# Mutating a minibinder against a bacterial SecC motif-containing protein

Target, a SecC motif-containing protein: MSACPCHSEKKYASCCEPFHAGQAWPETAEALMRSRYSAYVLRKIDYLLKTRHPRHQETKERENIEKWANAVVFYKLEILNCSQGKVQDKTGKVEFKAHYKLNGEDGLIHERSRFKRYQGHWSYWDGEMLN

Starting binder: NRLTKEEKRRKLDSYFIEAEKELVEKFKKAKNEEELIKIHREMMKEVKRKIIEILKRAKGKNESIRAEALLYYYEFRERQRRLLRKEAKKKEKR

Co-folded model of the target and the binder:
């Protein structure tokens, strides 16, 4: 049983796998954020598109996200702050640092992501780049 | 001044073209490999700063546009590293 890529210290099967398999939806913005990070690590592009709020749908979005996910090797996630985003909230923010390698060089995404509900489920709305 | 997605892409494309032209000229004037490495490092730092500036001004602060910009930056950086190696070999023969 493998550790979950999201660095929650849980097994994948007990953390993000049910979400990726379509058996459940994340109940908090943080859980959604972690599941999307794990999806990047595991290249689950359909999950990333499904969990992005449809208001922000774009042409070439799949192509761009897929190229990015295939090019980076994420290796560390740090959750720095969560604002709202609990089971009873309608919106939430998660600030995180995601560390990656690309072409042998280290990179960092430091982002404050916003999450909103779509049809009752948490979805990724957008993110403010903090780098 | 928030940029549309299309404006952002156009601005990035134009900037990279001009940055490459500037880099090539500086590489030609460099005397040795040490100067080439310094030029490359300083230029890539400035290019990354400009990309971050553009991304911060974007409407919607969209995951897809950030991915596109960062991929382009890394492709540009690798391309310029290859140019550096070619120029270094030319200077070594002199």
């Amino acid at each position: 049983m493998s550790a979950c890529p999201c660095h929650s210290e849980k097994k994948y099967a007990s953390c993000c796998e049910p979400f990726h398999a379509g058996q459940a939806w994340p109940e908090t913005a943080e859980a959604l954020m972690r599941s999307r990070y794990s999806a990047y690590v595991l290249r689950k592009i359909d999950y990333l598109l499904k969990t992005r709020h449809p208001r922000h749908q774009e042409t070439k979005e799949r192509e761009n996200i897929e190229k990015w996910a295939n090019a980076v090797v994420f290796y560390k996630l740090e959750i720095l702050n969560c604002s709202q985003g609990k089971v009873q909230d309608k919106t939430g923010k998660v600030e995180f640092k995601a560390h990656y390698k690309l072409n042998g060089e280290d990179g960092l995404i430091h982002e404050r992501s916003r999450f909103k509900r779509y049809q009752g489920h948490w979805s990724y709305w957008d993110g403010e780049m903090l780098n | 001044n928030r940029l549309t997605k299309e404006e952002k892409r156009r601005k990035l494309d134009s900037y990279f073209i001009e940055a490459e032209k500037e880099l090539v000229e500086k590489f030609k004037k460099a005397k040795n490999e040490e100067e080439l490495i310094k030029i490359h490092r300083e230029m890539m730092k400035e290019v990354k700063r400009k990309i971050i500036e553009i991304l911060k001004r974007a409407k919607g602060k969209n995951e897809s546009i950030r991915a596109e910009a960062l991929l382009y930056y890394y492709e540009f950086r690798e391309r310029q590293r290859r140019l550096l190696r070619k120029e270094a070999k030319k200077k070594e023969k002199r």

All structures and binding effects here were predicted from modelled interfaces, not measured.

## E68L

Binder Glu68 only grazed the target's Asn64. The E68L variant looked like a far worse binder in the prediction than the starting design, our baseline. It could not be placed confidently on the target, which so marginal a contact does not explain.

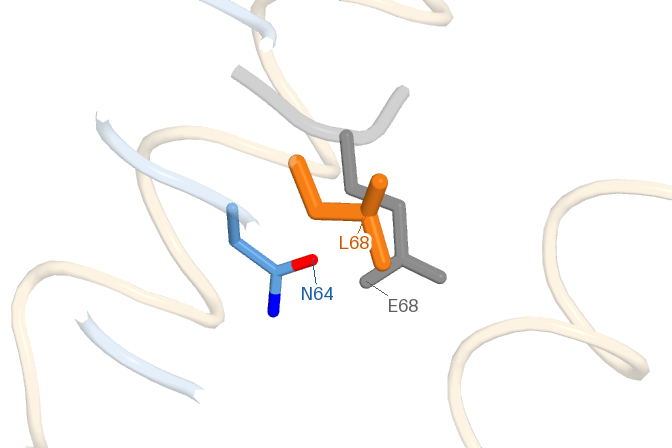
E68L beside target Asn64, with the old side chain gray, the new one orange and the target blue. These views use one predicted model apiece and draw its polar contacts as dashes; only those that persist from model to model count as bonds in the text.

## R77M

Binder Arg77 formed a salt bridge with the target's Glu105. Against the baseline, R77M's predicted hold was looser. Methionine hardly reached the carboxylate, which probably prefers a polar partner.

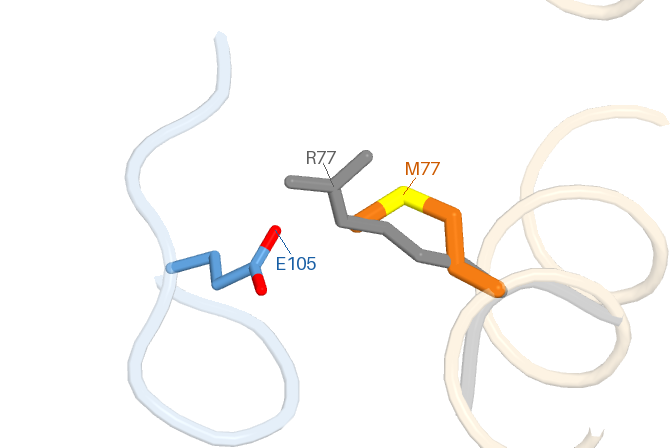
R77M beside target Glu105.

## E68T, L70R and R77H

Binder Glu68, Leu70 and Arg77 met the target's Asn64, Trp68 and Glu105, respectively. After these mutations, predicted affinity was much lower. No reliable pose emerged, and the blame could not be divided.

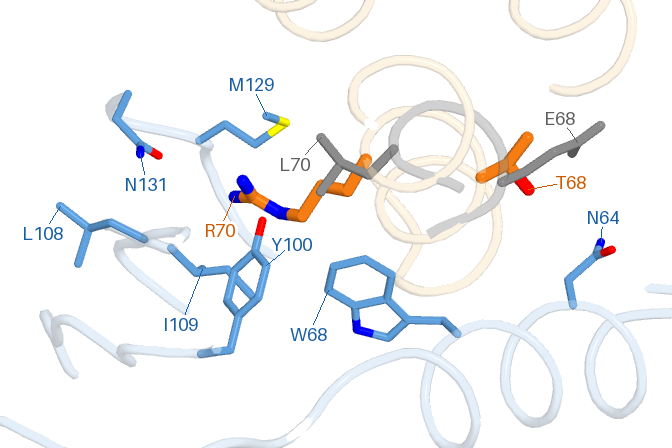
L70R and E68T near target Asn64, Trp68 and Tyr100.

## K61L

Binder Lys61, in a loop, lay against the target's Gly127, their backbones hydrogen-bonded. According to the prediction, K61L made the binder better at holding the target, and it became the baseline. Leucine kept the backbone bond and settled against target Met129, plausibly a better hydrophobic match. Binder Arg9 also gained a salt bridge to target Glu58.

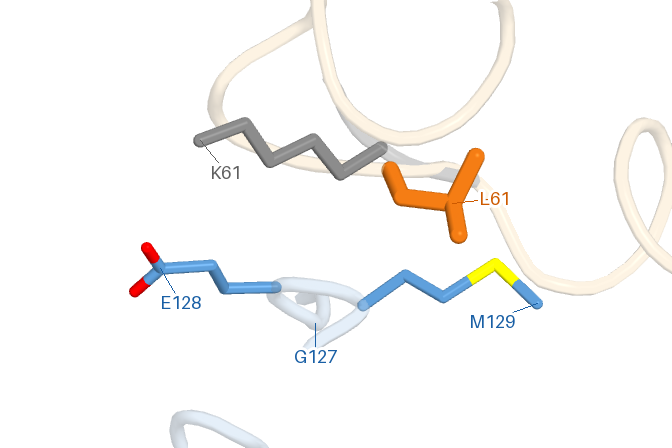
K61L beside target Gly127 and Met129.

## E63L, E68L and L70S

Binder Glu63 bonded to the target's Arg36 and Tyr40, Glu68 now hydrogen-bonded to its Asn64, and Leu70 rested on its Trp68. This variant's computed affinity fell sharply. It had no dependable pose, though E68L alone had already done as much.

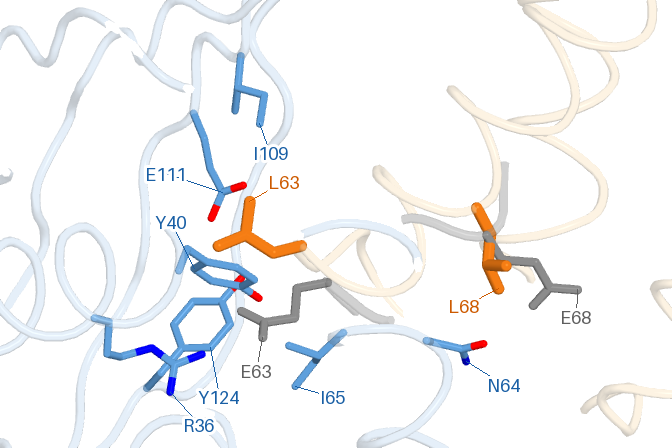
E63L and E68L near target Arg36, Tyr40 and Asn64.

## A67M, Y74S and R77S

Binder Ala67 touched the target's Trp68, Tyr74 its Tyr100 and Leu102, and Arg77 its Glu105. The variant looked like a much poorer binder in the model. Met67 additionally reached target Tyr40, and the serines hydrogen-bonded to target Asn103 and Glu105. These gains perhaps could not replace Tyr74's packing and hydrogen bond with Tyr100.

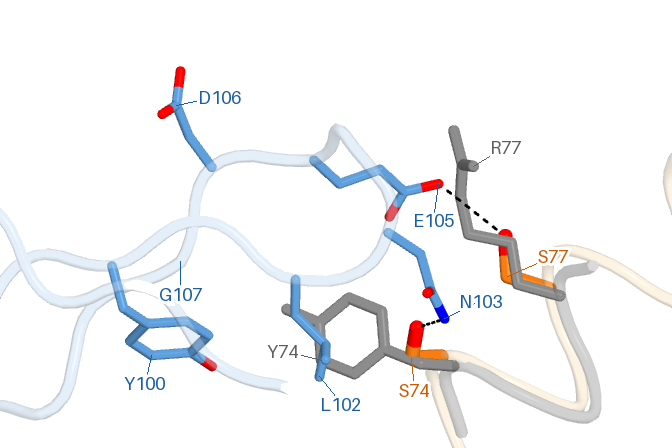
Y74S and R77S near target Tyr100, Leu102 and Glu105.

## N62D

Binder Asn62, in the loop, hydrogen-bonded to the target's Glu58 and His56 backbone. Judged against the baseline, N62D's predicted hold was firmer, and it was kept. Aspartate paired instead with target Arg52, as did binder Glu63, which also gained a backbone hydrogen bond with target Tyr124. The benefit may have come from this wider polar network.

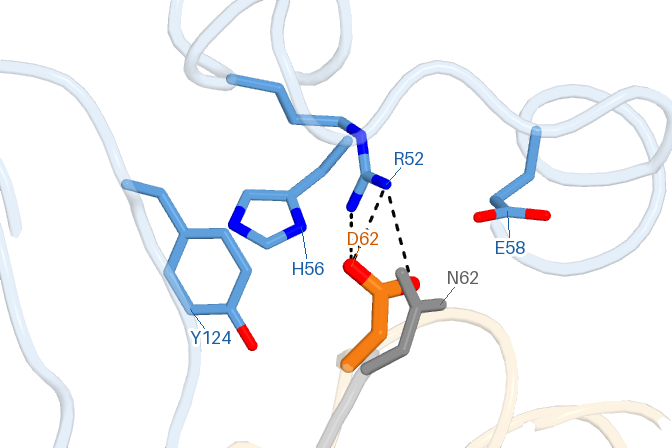
N62D among target Arg52, His56, Glu58 and Tyr124.

## E63D, R66L and A67P

Binder Glu63 bridged the target's Arg36 and Arg52, Arg66 paired with its Glu111, and Ala67 touched its Trp68. After these mutations, expected affinity was far lower, with no trustworthy pose. A proline within the helix and the removal of Arg66's charge were both plausible causes.

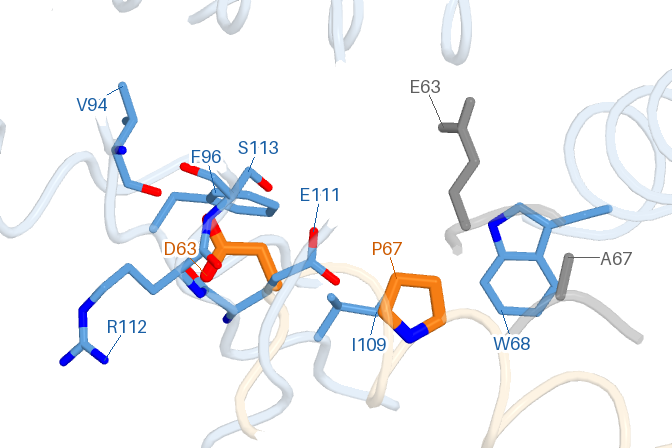
E63D and A67P laid onto the baseline's pose, with target Trp68, Ile109 and Glu111.

## L70N

Binder Leu70, on the third helix, rested on the target's Trp68. The prediction had L70N holding the target far less well. Asparagine still touched the ring, but binder Arg66 and Tyr74 lost their packing against target Met129 and Tyr100. A polar amide probably suited this aromatic surface poorly.

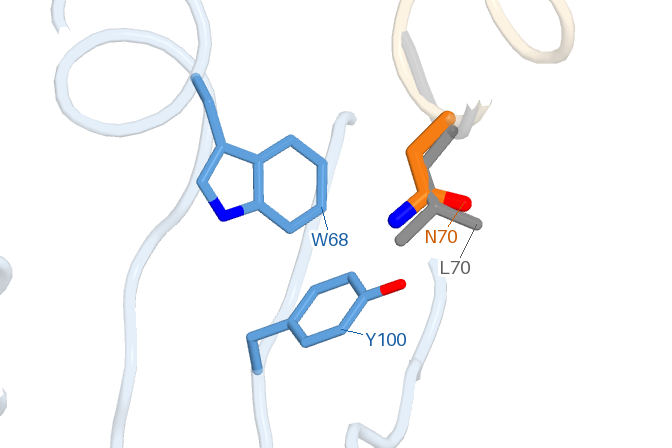
L70N beside target Trp68 and Tyr100.

## K5E, K48R and L61M

Binder Lys5 paired with the target's Glu58, Lys48 brushed its Glu105 and Asp106, and Leu61 made backbone bonds with its Tyr124 and Gly127. Computed affinity decreased relative to the baseline. Met61 kept the Gly127 bond and Arg48 made no lasting contact. Glu5 put like charges together at Glu58, a likely but unisolated cost.

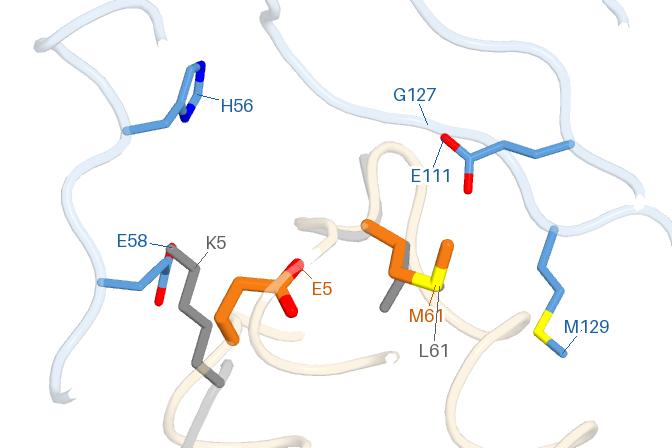
L61M and K5E near target Glu58, Gly127 and Met129.

## I52N, G60Y and E68N

Binder Ile52 lay on the target's Met129 and Asn131, Gly60 skimmed its Arg114, Asp126 and Gly127, and Glu68 hydrogen-bonded to its Asn64. The variant looked like a worse binder in the prediction. Tyr60 packed broadly, but Asn52 lost target Asn131 and Asn68 lost the hydrogen bond, perhaps outweighing that gain.

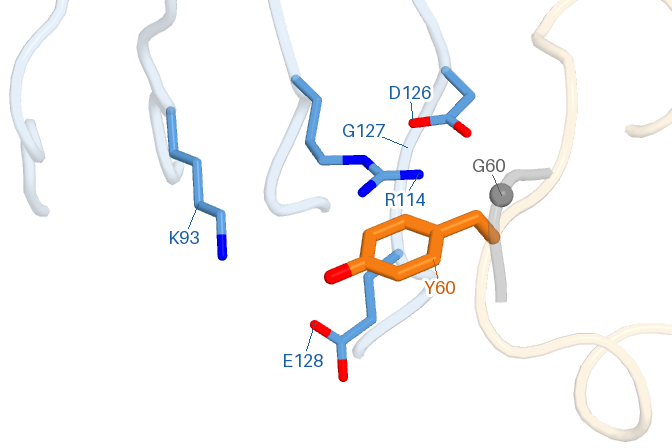
G60Y near target Arg114, Asp126, Gly127 and Glu128.

## K5R, E63M and A67V

Binder Lys5 paired with the target's Glu58, Glu63 bridged its two arginines, and Ala67 sat against its Trp68. This variant's modelled hold was much looser, and its placement uncertain. Removing the acid or crowding the tryptophan could have been responsible.

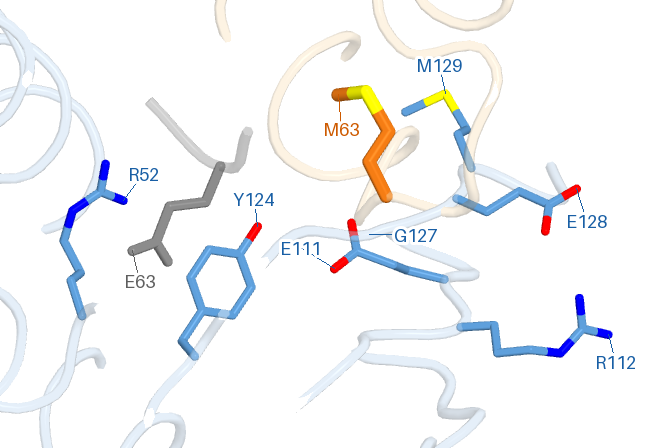
E63M laid onto the baseline's pose, with target Arg52, Glu111 and Tyr124.

## K5E, D62E and A67M

Binder Lys5, Asp62 and Ala67 met the target's Glu58, Arg52 and Trp68, respectively. After the mutations, predicted affinity was far lower, and no convincing pose was found. Every replacement of Ala67 had now fared badly, though always alongside other changes.

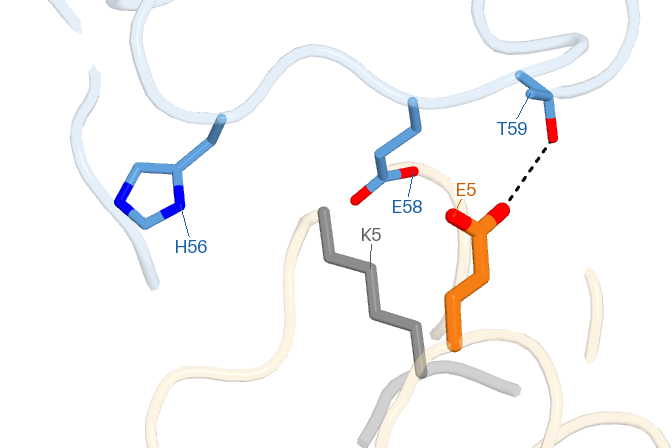
K5E near target His56, Glu58 and Thr59.

## I52F, A58V and G60N

Binder Ile52 lay on the target's Met129 and Asn131, while Ala58 and Gly60 skimmed the region around its Gly127. By the prediction, this variant held the target better, and it became the baseline. Phe52 kept both partners, Val58 made no persistent contact, and Asn60 hydrogen-bonded to target Asp126. Either that bond or the larger hydrophobic face at 52 might have helped.

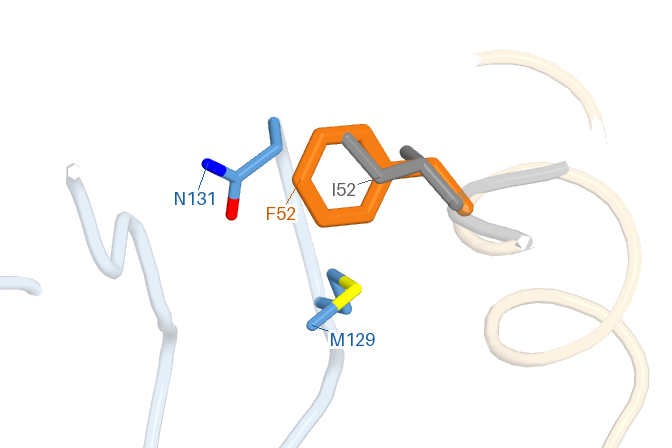
I52F beside target Met129 and Asn131.

## R9S, F52M and E63S

Binder Arg9 paired with the target's Glu58, Phe52 covered its Met129 and Asn131, and Glu63 bridged its Arg36 and Arg52. Computed affinity dropped below the baseline's. Ser63 kept its bonds to target Tyr40 and Tyr124, but all three salt bridges vanished and Met52 made only glancing contact. Any of these losses could have mattered.

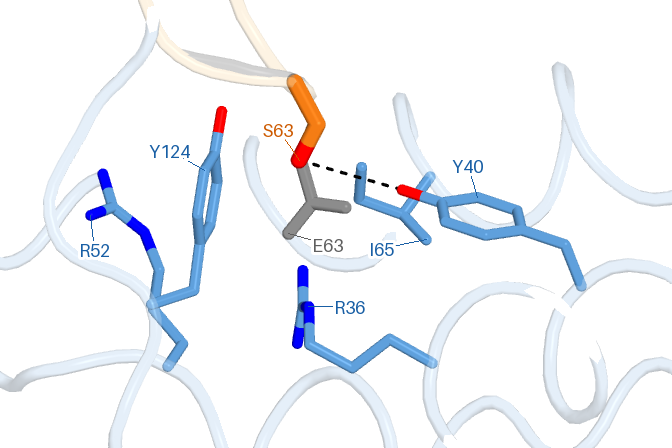
E63S among target Arg36, Tyr40, Arg52 and Tyr124.

## D62T

Binder Asp62 paired with the target's Arg52 and touched its Tyr124. In the model, D62T looked like neither a better nor a worse binder, so aspartate stayed. Threonine lay against target His56 and hydrogen-bonded to Glu58, apparently helping to offset the lost salt bridges.

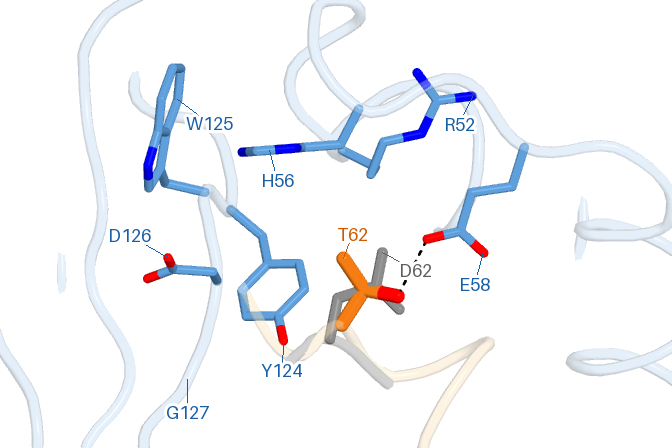
D62T among target Arg52, His56, Glu58 and Tyr124.

## D62L

Here leucine replaced the same binder aspartate, the partner of target Arg52. Against the baseline, the predicted hold was looser. Leucine touched target His56, Glu58 and Asp126 but could not hydrogen-bond as threonine had, suggesting that this site prefers a polar group.

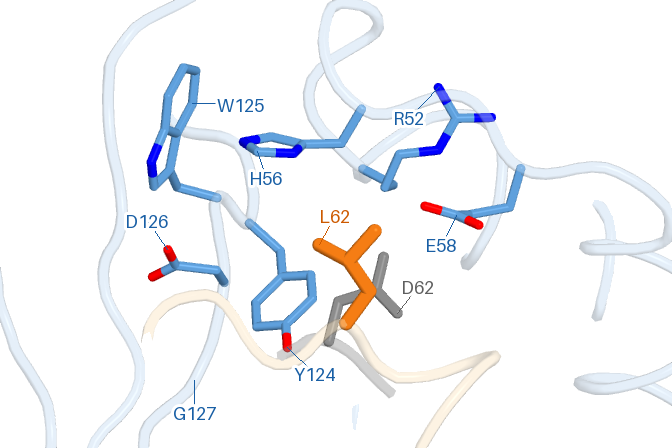
D62L among target Arg52, His56, Glu58 and Asp126.

## I51V, E63D and R77Y

Binder Ile51 had no regular contact, Glu63 bridged the target's Arg36 and Arg52, and Arg77 paired with its Glu105. After these mutations, predicted affinity was higher, and all three were kept. Val51 stayed off the interface, Asp63 preserved the glutamate's contacts while adding packing on target Tyr40, and Tyr77 hydrogen-bonded to Glu105. Retaining both polar anchors probably mattered, but no single mutation could be credited.

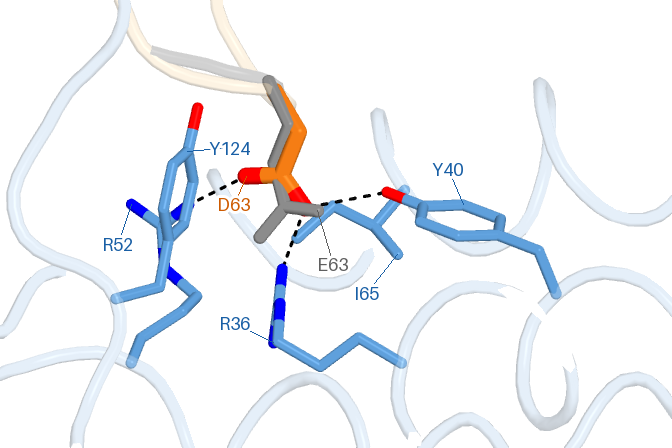
E63D among target Arg36, Tyr40, Arg52 and Tyr124.

## What this target wants

That last variant was the best overall, carrying I51V, I52F, A58V, G60N, K61L, N62D, E63D and R77Y. It had a confidently modelled interface and was predicted to bind far better than the start.

Final binder: NRLTKEEKRRKLDSYFIEAEKELVEKFKKAKNEEELIKIHREMMKEVKRKVFEILKRVKNLDDSIRAEALLYYYEFYERQRRLLRKEAKKKEKR

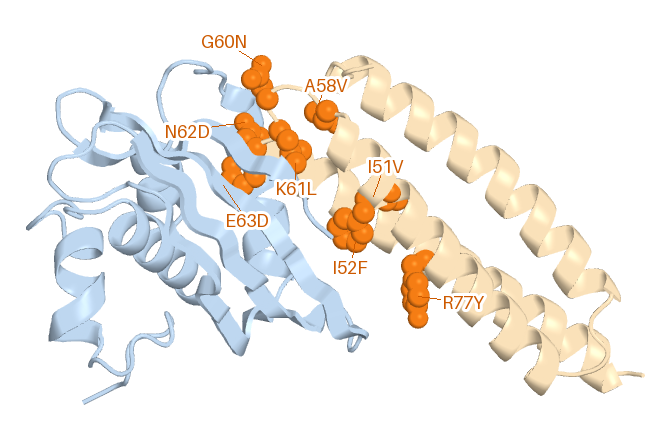
The final complex, with the target pale blue, the binder pale orange and the side chains that differ from the start as orange spheres.

The predictions favored a binder that engaged mainly through its third helix and the preceding loop. An acid at binder 63 faced target Arg36, Arg52 and Tyr40, while position 62 did best with a small polar residue, aspartate or threonine. Hydrophobic binder residues at 52, 55 and 61 gathered around target Met129.

Along the helix, the favored designs kept Arg66 for target Glu111, small Ala67 and hydrophobic Leu70 and Leu71 against target Trp68, and Tyr74 against target Tyr100 and Leu102. Position 77 offered target Glu105 a long hydrogen-bond donor, arginine or tyrosine.

Single mutations argued against asparagine at binder 70, methionine at 77, and leucine at 62 or 68. On the weaker evidence of combined mutations, the predictions also discouraged enlarging Ala67, reversing Lys5's charge or removing the acid at 63.